Mutating an antibody against a MazG domain from Nitrospira

The starting design was an antibody Fv set against a largely helical site on the target, the NTP pyrophosphohydrolase MazG putative catalytic core domain-containing protein from Nitrospira. All structures and mutation effects here came from computational assessment of the interface, not from experiments.

Target sequence: MDANELSVVRGLINEAGRWHRESIAAHERGDDVGFNHAQEMFLRFGERINEMLGMTPPNWDEVVRLSEELSSATPKSL

Starting design: VH: EVQLQQSGAELVKPGASVKLSCTSSGFTSTSKYVQWVKQRPEEGLEWIGRINTGNGNTKYDPKFQGKATITVDTSSNTAYLQLNSLTSEDTALYYCTRGKYYNLFTMQYWGQGTLVTVSA VL: DIQMTQSPASLSASVGETVTITCRASGNIGKFLSWFQQKQGKSPQLLVYSAYYLADGVPSRFSGSGSGTQYSLKINSLQPEDFGTYYCQHHSGYLPTFGGGTKLEIK

Here is the predicted structure of the unmutated complex.
Amino acid sequence: MDANELSVVRGLINEAGRWHRESIAAHERGDDVGFNHAQEMFLRFGERINEMLGMTPPNWDEVVRLSEELSSATPKSL
Amino acid sequence: EVQLQQSGAELVKPGASVKLSCTSSGFTSTSKYVQWVKQRPEEGLEWIGRINTGNGNTKYDPKFQGKATITVDTSSNTAYLQLNSLTSEDTALYYCTRGKYYNLFTMQYWGQGTLVTVSA
Amino acid sequence: DIQMTQSPASLSASVGETVTITCRASGNIGKFLSWFQQKQGKSPQLLVYSAYYLADGVPSRFSGSGSGTQYSLKINSLQPEDFGTYYCQHHSGYLPTFGGGTKLEIK
């Protein structure tokens, strides 16, 4: 994977993680429409990640693991 | 391996209450939400409600408001379903279920079910 | 309020046949649909989630399809162990509901 492809994949992983976190936040505030939208966005970015990484069949646990790994490179409140 | 262990069968009289338990083990990548499903004999599945095990927030099917109360004890990784004012319509198998972390409300993991029999 | 209408209610087929079970939602559920198999006396088991993805350990002869309000479960090359009852269920943020079930009997 070249540097440009790696940069695209990192961007997709970051977006997938962002939407996954937003889906939790939307649910917790009672926003059903926002939850569905966030989950749809997570799936779209996750599908691109699976495709680009050649994960056949799709490996959603790996998408989440990569997203958490990328997020821990940036400090976050727990 | 994620496992959901449910409490044993209950034989109860009309008007009584019961409290069913569901203890989770082996989880590292599961949804924090525990959901409960009812199945009457020879019938389909009904969603009762769910609880966020981190903060105790619940959501119920309106048909179960007042009938069902879902709680959690985080120190024991146990969720509870309390059923009140039991009638013969409450005779059913009750399942707890959890999803995977990445898709919060899927029902990947199921307990073995708890049979509640309401008998005069 | 999203209602799931599942068809057929029952189905008989021979080993080796391909069968399709359908599920219609009364509103758009955004591909958040699961398929379950329940064998007599056992807990339901997840087959498909998010309309398309096989759960762990599910044979590739199972596949899900659909979007919006119309979804299908296809079983290619039916095996003796595939008999049982099949349910759809949406797992969107709306109040979740199950389809009425499809009893699959093997001839």

Residues are numbered sequentially along each chain. Antibody residues carry the prefix VH or VL, and those without a prefix belong to the target.

In the starting model, VH Y33 and VH R50 lay against H27, while VH Y33, VH N52 and VH N55 hydrogen-bonded to E28. Salt bridges joined VH K59 to D32 and VH K100 to D61. The aromatic and aliphatic side chains of CDR-H3 covered H20, I24, H27, F35, F42, W60 and V64, and VL reached D32, N36, Q39, E47 and W60. Each new design was made from the best so far, called the template, and compared with it.

1. VH Y101P, in CDR-H3, left predicted affinity about the same. Proline gave up the tyrosine's packing against H20 and V64 but preserved the backbone hydrogen bond to H20, and neighbouring VH Y102 gained contact with D61. The aromatic ring seemed dispensable, though the mutation was not kept.

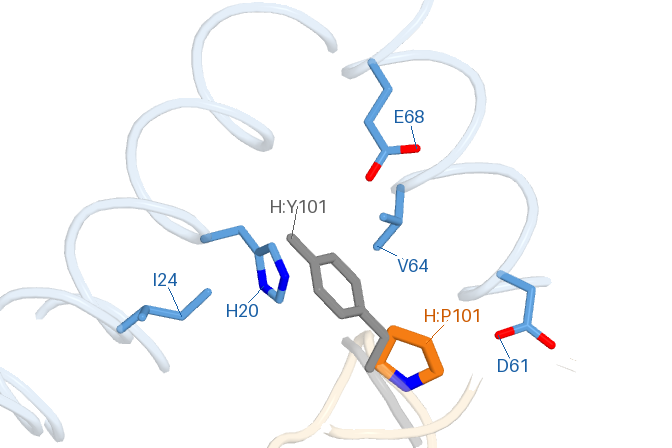
VH Y101P, with the old side chain in gray, the new one in orange and target residues, including H20 and V64, in blue. The close-ups each come from a single predicted structure, whose polar contacts are dashed; some don't hold up in repeat predictions, and the text doesn't count them.

2. With VH Y102S, the modelled interface improved, and this design became the template. The tyrosine had rested on hydrophobic F42, W60 and V64. Serine sat against W60 and D61, hydrogen-bonding to D61 through both backbone and side chain. Those bonds apparently outweighed the losses, which included the VH K100 salt bridge to D61 and packing against H20 and N36.

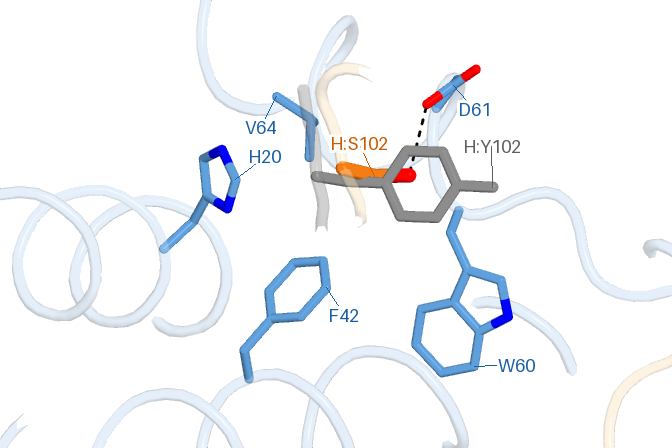
VH Y102S with target residues F42, W60, D61 and V64.

3. VH Y33Q, in CDR-H1, made the design far less likely to bind, by the model. Tyrosine had both packed against H27 and hydrogen-bonded to E28. With glutamine the antibody could not be placed reliably on the target, so there were no new contacts to interpret. The template was retained.

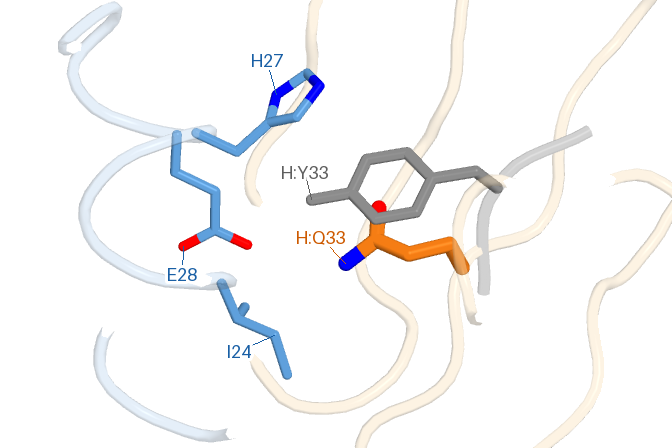
VH Y33Q with target residues I24, H27 and E28.

4. Combining VH F105I in CDR-H3 with VL F32G in CDR-L1 made little difference to predicted affinity, and neither was kept. Isoleucine only grazed H27 and F35, where phenylalanine had packed, and glycine lost the contact with Q39. The antibody shifted, trading hydrogen bonds to E28 for new ones to H27 and Q39, which may have offset the missing rings.

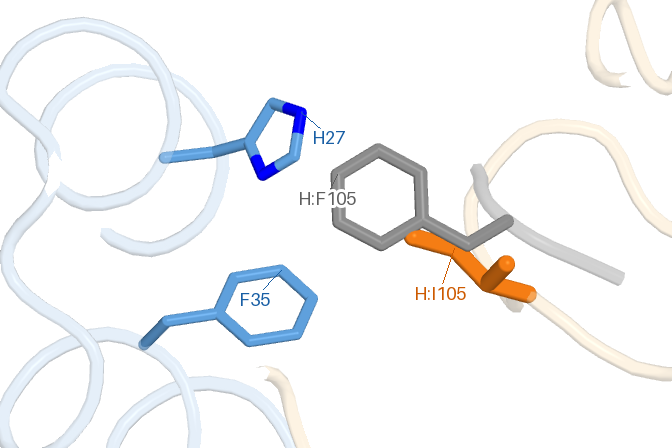
VH F105I with target residues H27 and F35.

5. Predicted affinity fell with VH L104Y, so leucine stayed in CDR-H3. Both side chains lay against I24, but with tyrosine, VH S102 lost its backbone bond to D61 and VH N57 its bond to E28. The larger ring probably disturbed the fit, even though the VH K100 salt bridge returned.

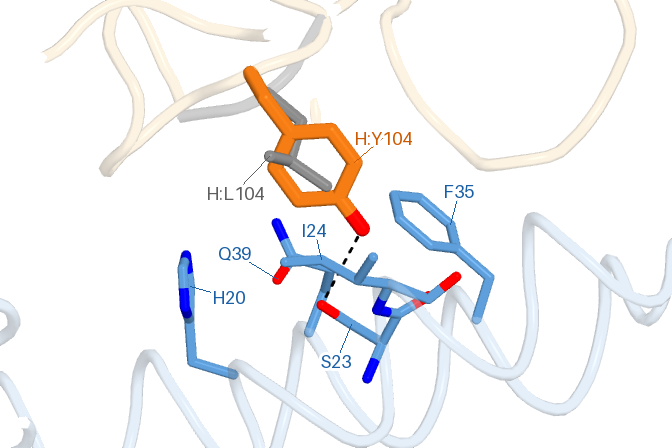
VH L104Y with target residues H20, I24 and F35.

6. The design carrying VH Y101E and the framework mutation VL Y49N was predicted to bind about as well as the template, which stayed in place. In that template, VH Y101 touched V64 and hydrogen-bonded to E68. Glutamate held on to V64 and made a backbone bond to H20, but brought its negative charge close to that of E68. Meanwhile, VL Y49N removed a hydrogen bond and packing with W60. The separate effects could not be told apart.

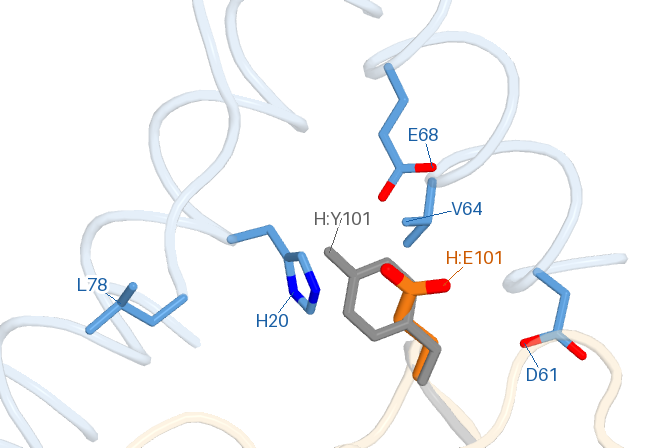
VH Y101E with target residues H20, V64 and E68.

7. VH S102N was expected to give a weaker binder and was dropped. Asparagine reached F42 and W60 but gave up the serine's hydrogen bonds to D61, and VL Y49 stopped packing against W60. The contacts resembled those of the original tyrosine, suggesting that a small side chain let this part of the loop approach D61 closely enough to bond.

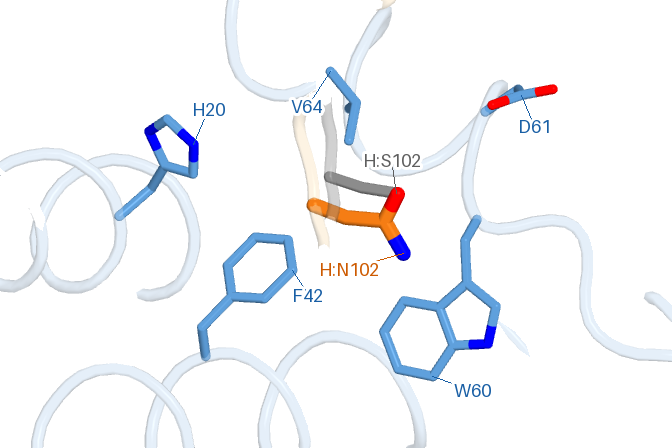
VH S102N with target residues F42, W60 and D61.

8. Predicted affinity rose with VL S50N, in CDR-L2, and the mutation joined VH Y102S in the template. Serine had made no consistent contact with the target, whereas the longer asparagine just brushed L43. So faint a contact did not by itself explain the gain.

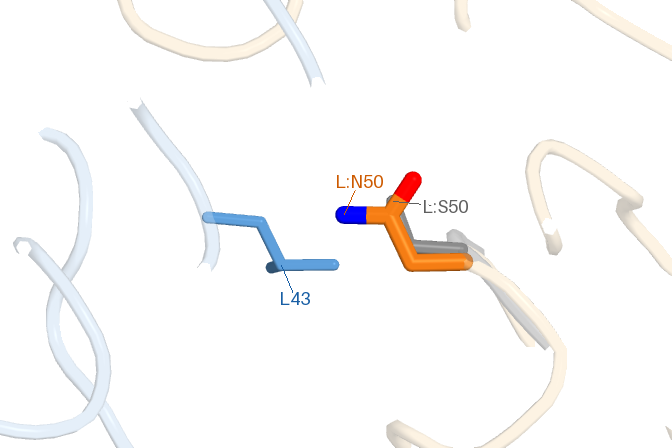
VL S50N with target residue L43.

9. VH K59T, in CDR-H2, neither improved nor worsened the modelled interface appreciably, and lysine stayed. The salt bridge to D32 gave way to a glancing contact with H27, while VL F32 regained packing against N36. The bridge may have been worth little, as is common when water competes for both charges.

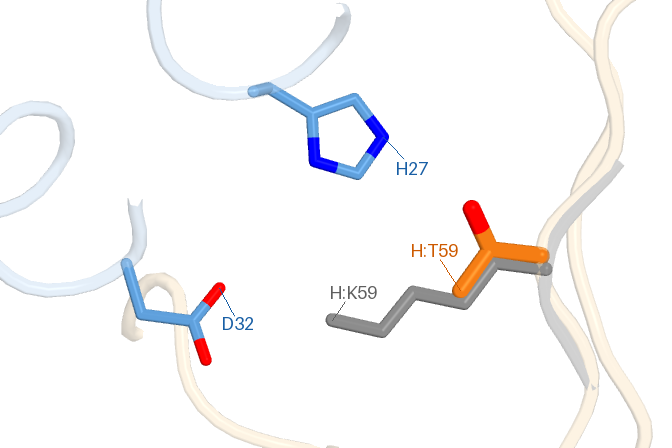
VH K59T with target residues H27 and D32.

10. With VH S29E, in CDR-H1, predicted affinity held steady and the template was unchanged. Serine had only skimmed D61. Glutamate formed a salt bridge with R65 but also came near the negative D61, so attraction and repulsion plausibly cancelled.

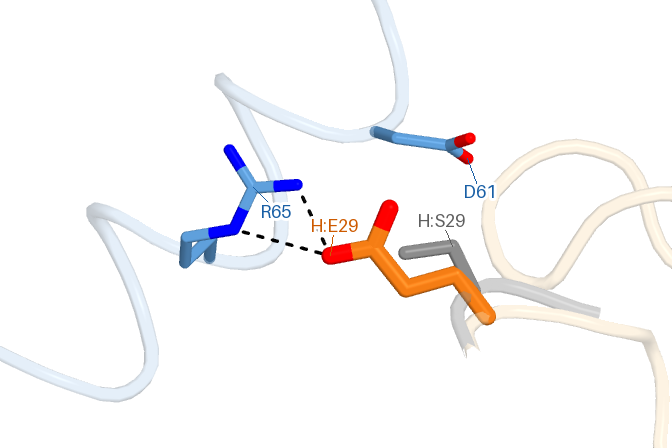
VH S29E with target residues D61 and R65.

11. The modelled interface deteriorated sharply with VH Y33R, which was discarded. Arginine still lay against H27 but did not reproduce the tyrosine's hydrogen bond to E28, and VH N52 lost its hold on E28 too. New salt bridges, from VH K32 to E28 and VH R50 to D32, did not compensate. This acidic patch seemed to depend more on well-placed hydrogen bonds than on added positive charge.

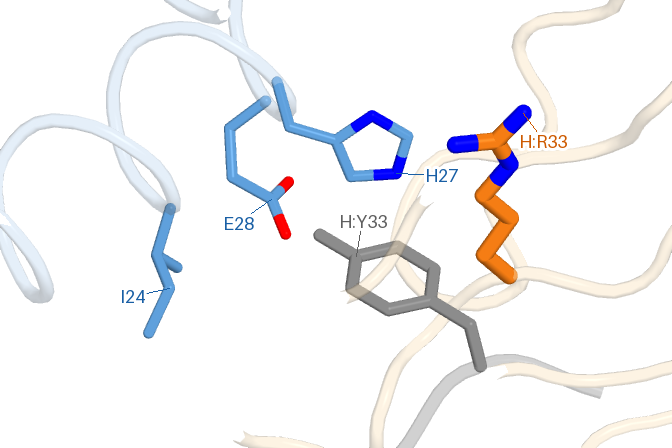
VH Y33R with target residues I24, H27 and E28.

12. VH N52M, in CDR-H2, was about as likely to bind as the template, by the model, and was not adopted. Methionine preserved the packing against E28 without the asparagine's hydrogen bond, and VH S102 gained a bond to the backbone of D61. Other donors around E28 probably made the loss tolerable.

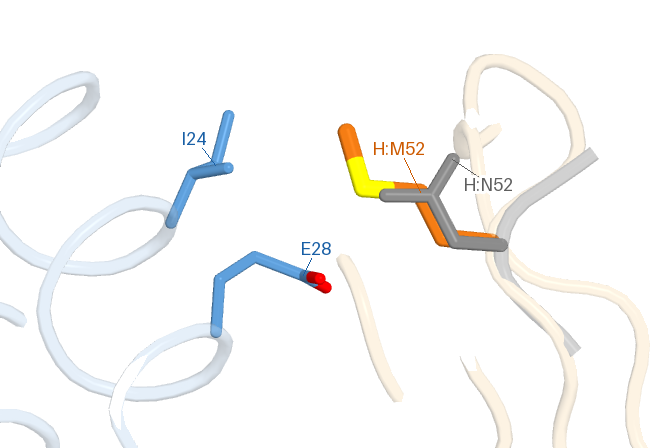
VH N52M with target residues I24 and E28.

13. The design pairing VH F105Y with VL G93R, in CDR-L3, was predicted to bind more weakly and was set aside. Tyrosine maintained the contacts with H27 and F35 and added hydrogen bonds to S23 and the backbone of S23 and I24. Arginine lay against D32, but the glycine's backbone bond to N36 disappeared. That loss, or the cost of burying a hydroxyl group, could have been responsible; neither mutation was tested alone.

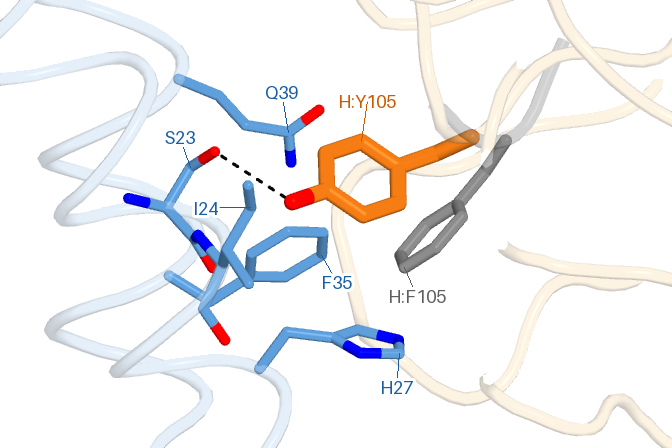
VH F105Y with target residues S23, I24, H27 and F35.

14. VH N103R, in CDR-H3, had no clear effect on predicted affinity and was not carried forward. A marginal contact with Q39 was exchanged for an equally marginal one with W60. Neither side chain appeared engaged enough for its length or charge to matter.

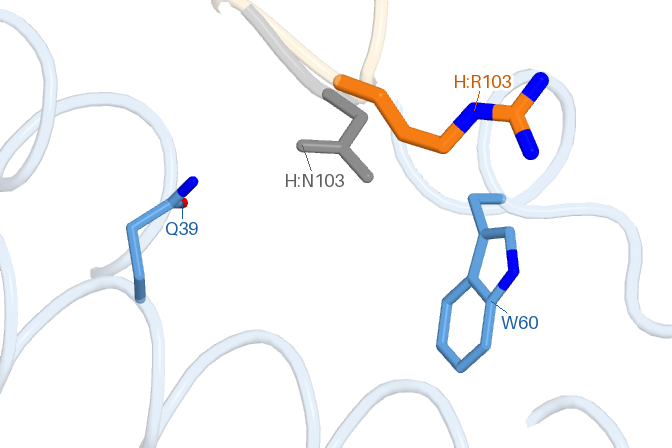
VH N103R with target residues Q39 and W60.

15. With VL S92L, in CDR-L3, predicted affinity fell steeply, and serine stayed. It had made only light contact with F35 and N36, whereas leucine packed against N36. Elsewhere, the VH K59 bridge to D32, the VH S102 backbone bond to D61 and the VL Y49 bond to W60 all disappeared. Although other contacts formed, such scattered losses suggested that the extra bulk had changed how the antibody sat.

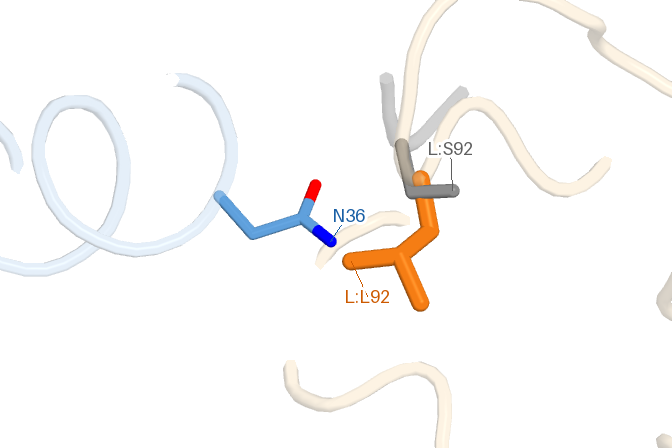
VL S92L with target residue N36.

16. VH Y101E together with VL F32L was predicted to bind more tightly, and both entered the template. Leucine packed against N36 as well as Q39, where phenylalanine had reached only Q39. As in design 6, glutamate stayed against V64 and replaced a hydrogen bond to E68 with a backbone bond to H20, while sitting near the like charge of E68. A better fit of the leucine was one plausible explanation, but neither mutation could be credited alone.

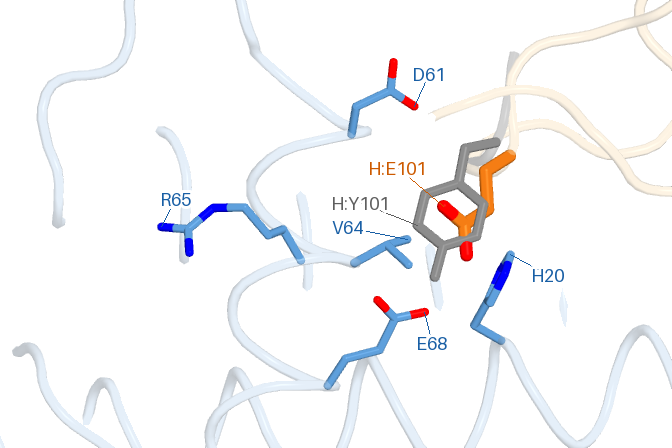
VH Y101E with target residues H20, V64, R65 and E68.

17. VH N55L, in CDR-H2, left the modelled interface about as good as before, so the template stood. Leucine rested against E28 where asparagine had hydrogen-bonded to it. As at VH N52, nonpolar contact seemed an adequate substitute for one bond in this cluster.

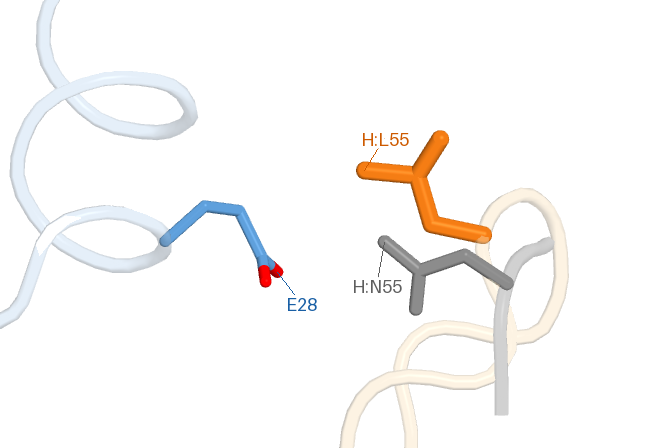
VH N55L with target residue E28.

18. VH Y33L was expected to be a weaker binder and was not kept. Leucine preserved the packing against H27 but had no hydroxyl group to offer E28. Taken with the glutamine and arginine designs, this suggested that tyrosine suited the position by supplying both a flat packing surface and a well-placed hydrogen bond donor.

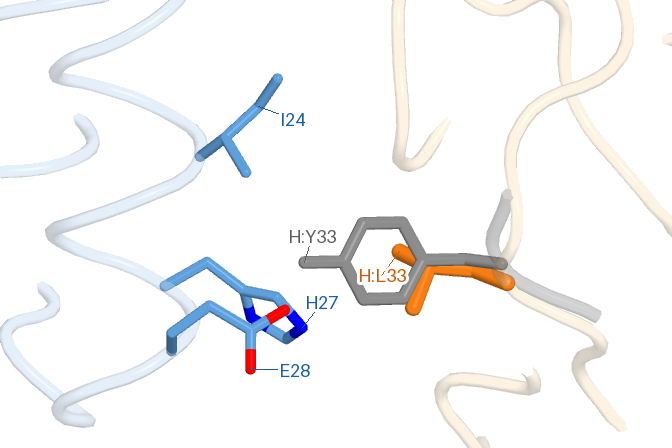
VH Y33L with target residues I24, H27 and E28.

The best overall was design 16, carrying VH Y101E, VH Y102S, VL F32L and VL S50N. Its interface was modelled with confidence, and it was predicted to bind far more tightly than the starting design.

Final design: VH: EVQLQQSGAELVKPGASVKLSCTSSGFTSTSKYVQWVKQRPEEGLEWIGRINTGNGNTKYDPKFQGKATITVDTSSNTAYLQLNSLTSEDTALYYCTRGKESNLFTMQYWGQGTLVTVSA VL: DIQMTQSPASLSASVGETVTITCRASGNIGKLLSWFQQKQGKSPQLLVYNAYYLADGVPSRFSGSGSGTQYSLKINSLQPEDFGTYYCQHHSGYLPTFGGGTKLEIK

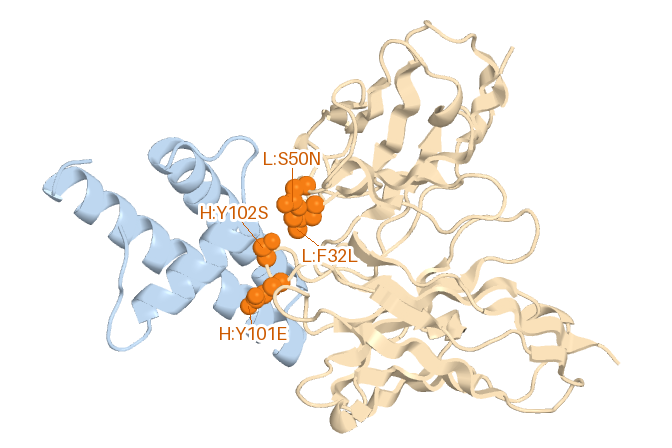
The whole final complex, with the target in pale blue, the antibody in pale orange and the side chains that differ from the start as orange spheres.

Against this target, the predictions favored a tyrosine at VH 33, spanning H27 and E28, and a small serine at VH 102, lying against W60 and hydrogen-bonding to D61. They preferred leucine to tyrosine at VH 104, beside I24, and asparagine to serine at VL 50, beside L43. Leucine at VL 32, over N36 and Q39, was favored in combination with glutamate at VH 101. The best model also retained VH F105 against H27 and F35, VL Y49 and VL Y53 around W60, and the VL G93 backbone bond to N36, though their individual worth was not isolated. The CDR-H2 contacts with E28 and D32 tolerated the single replacements tried.

The predictions argued against replacing VH Y33 and against adding bulk at VH 102, VH 104 or, especially, VL 92. Extra salt bridges were a poor guide: the one from VH K100 to D61 returned in several designs predicted to bind more weakly. Overall, the models favored side chains that fitted the helical surface while leaving the hydrogen bonds from VH Y33 to E28 and from VH S102 to D61 intact.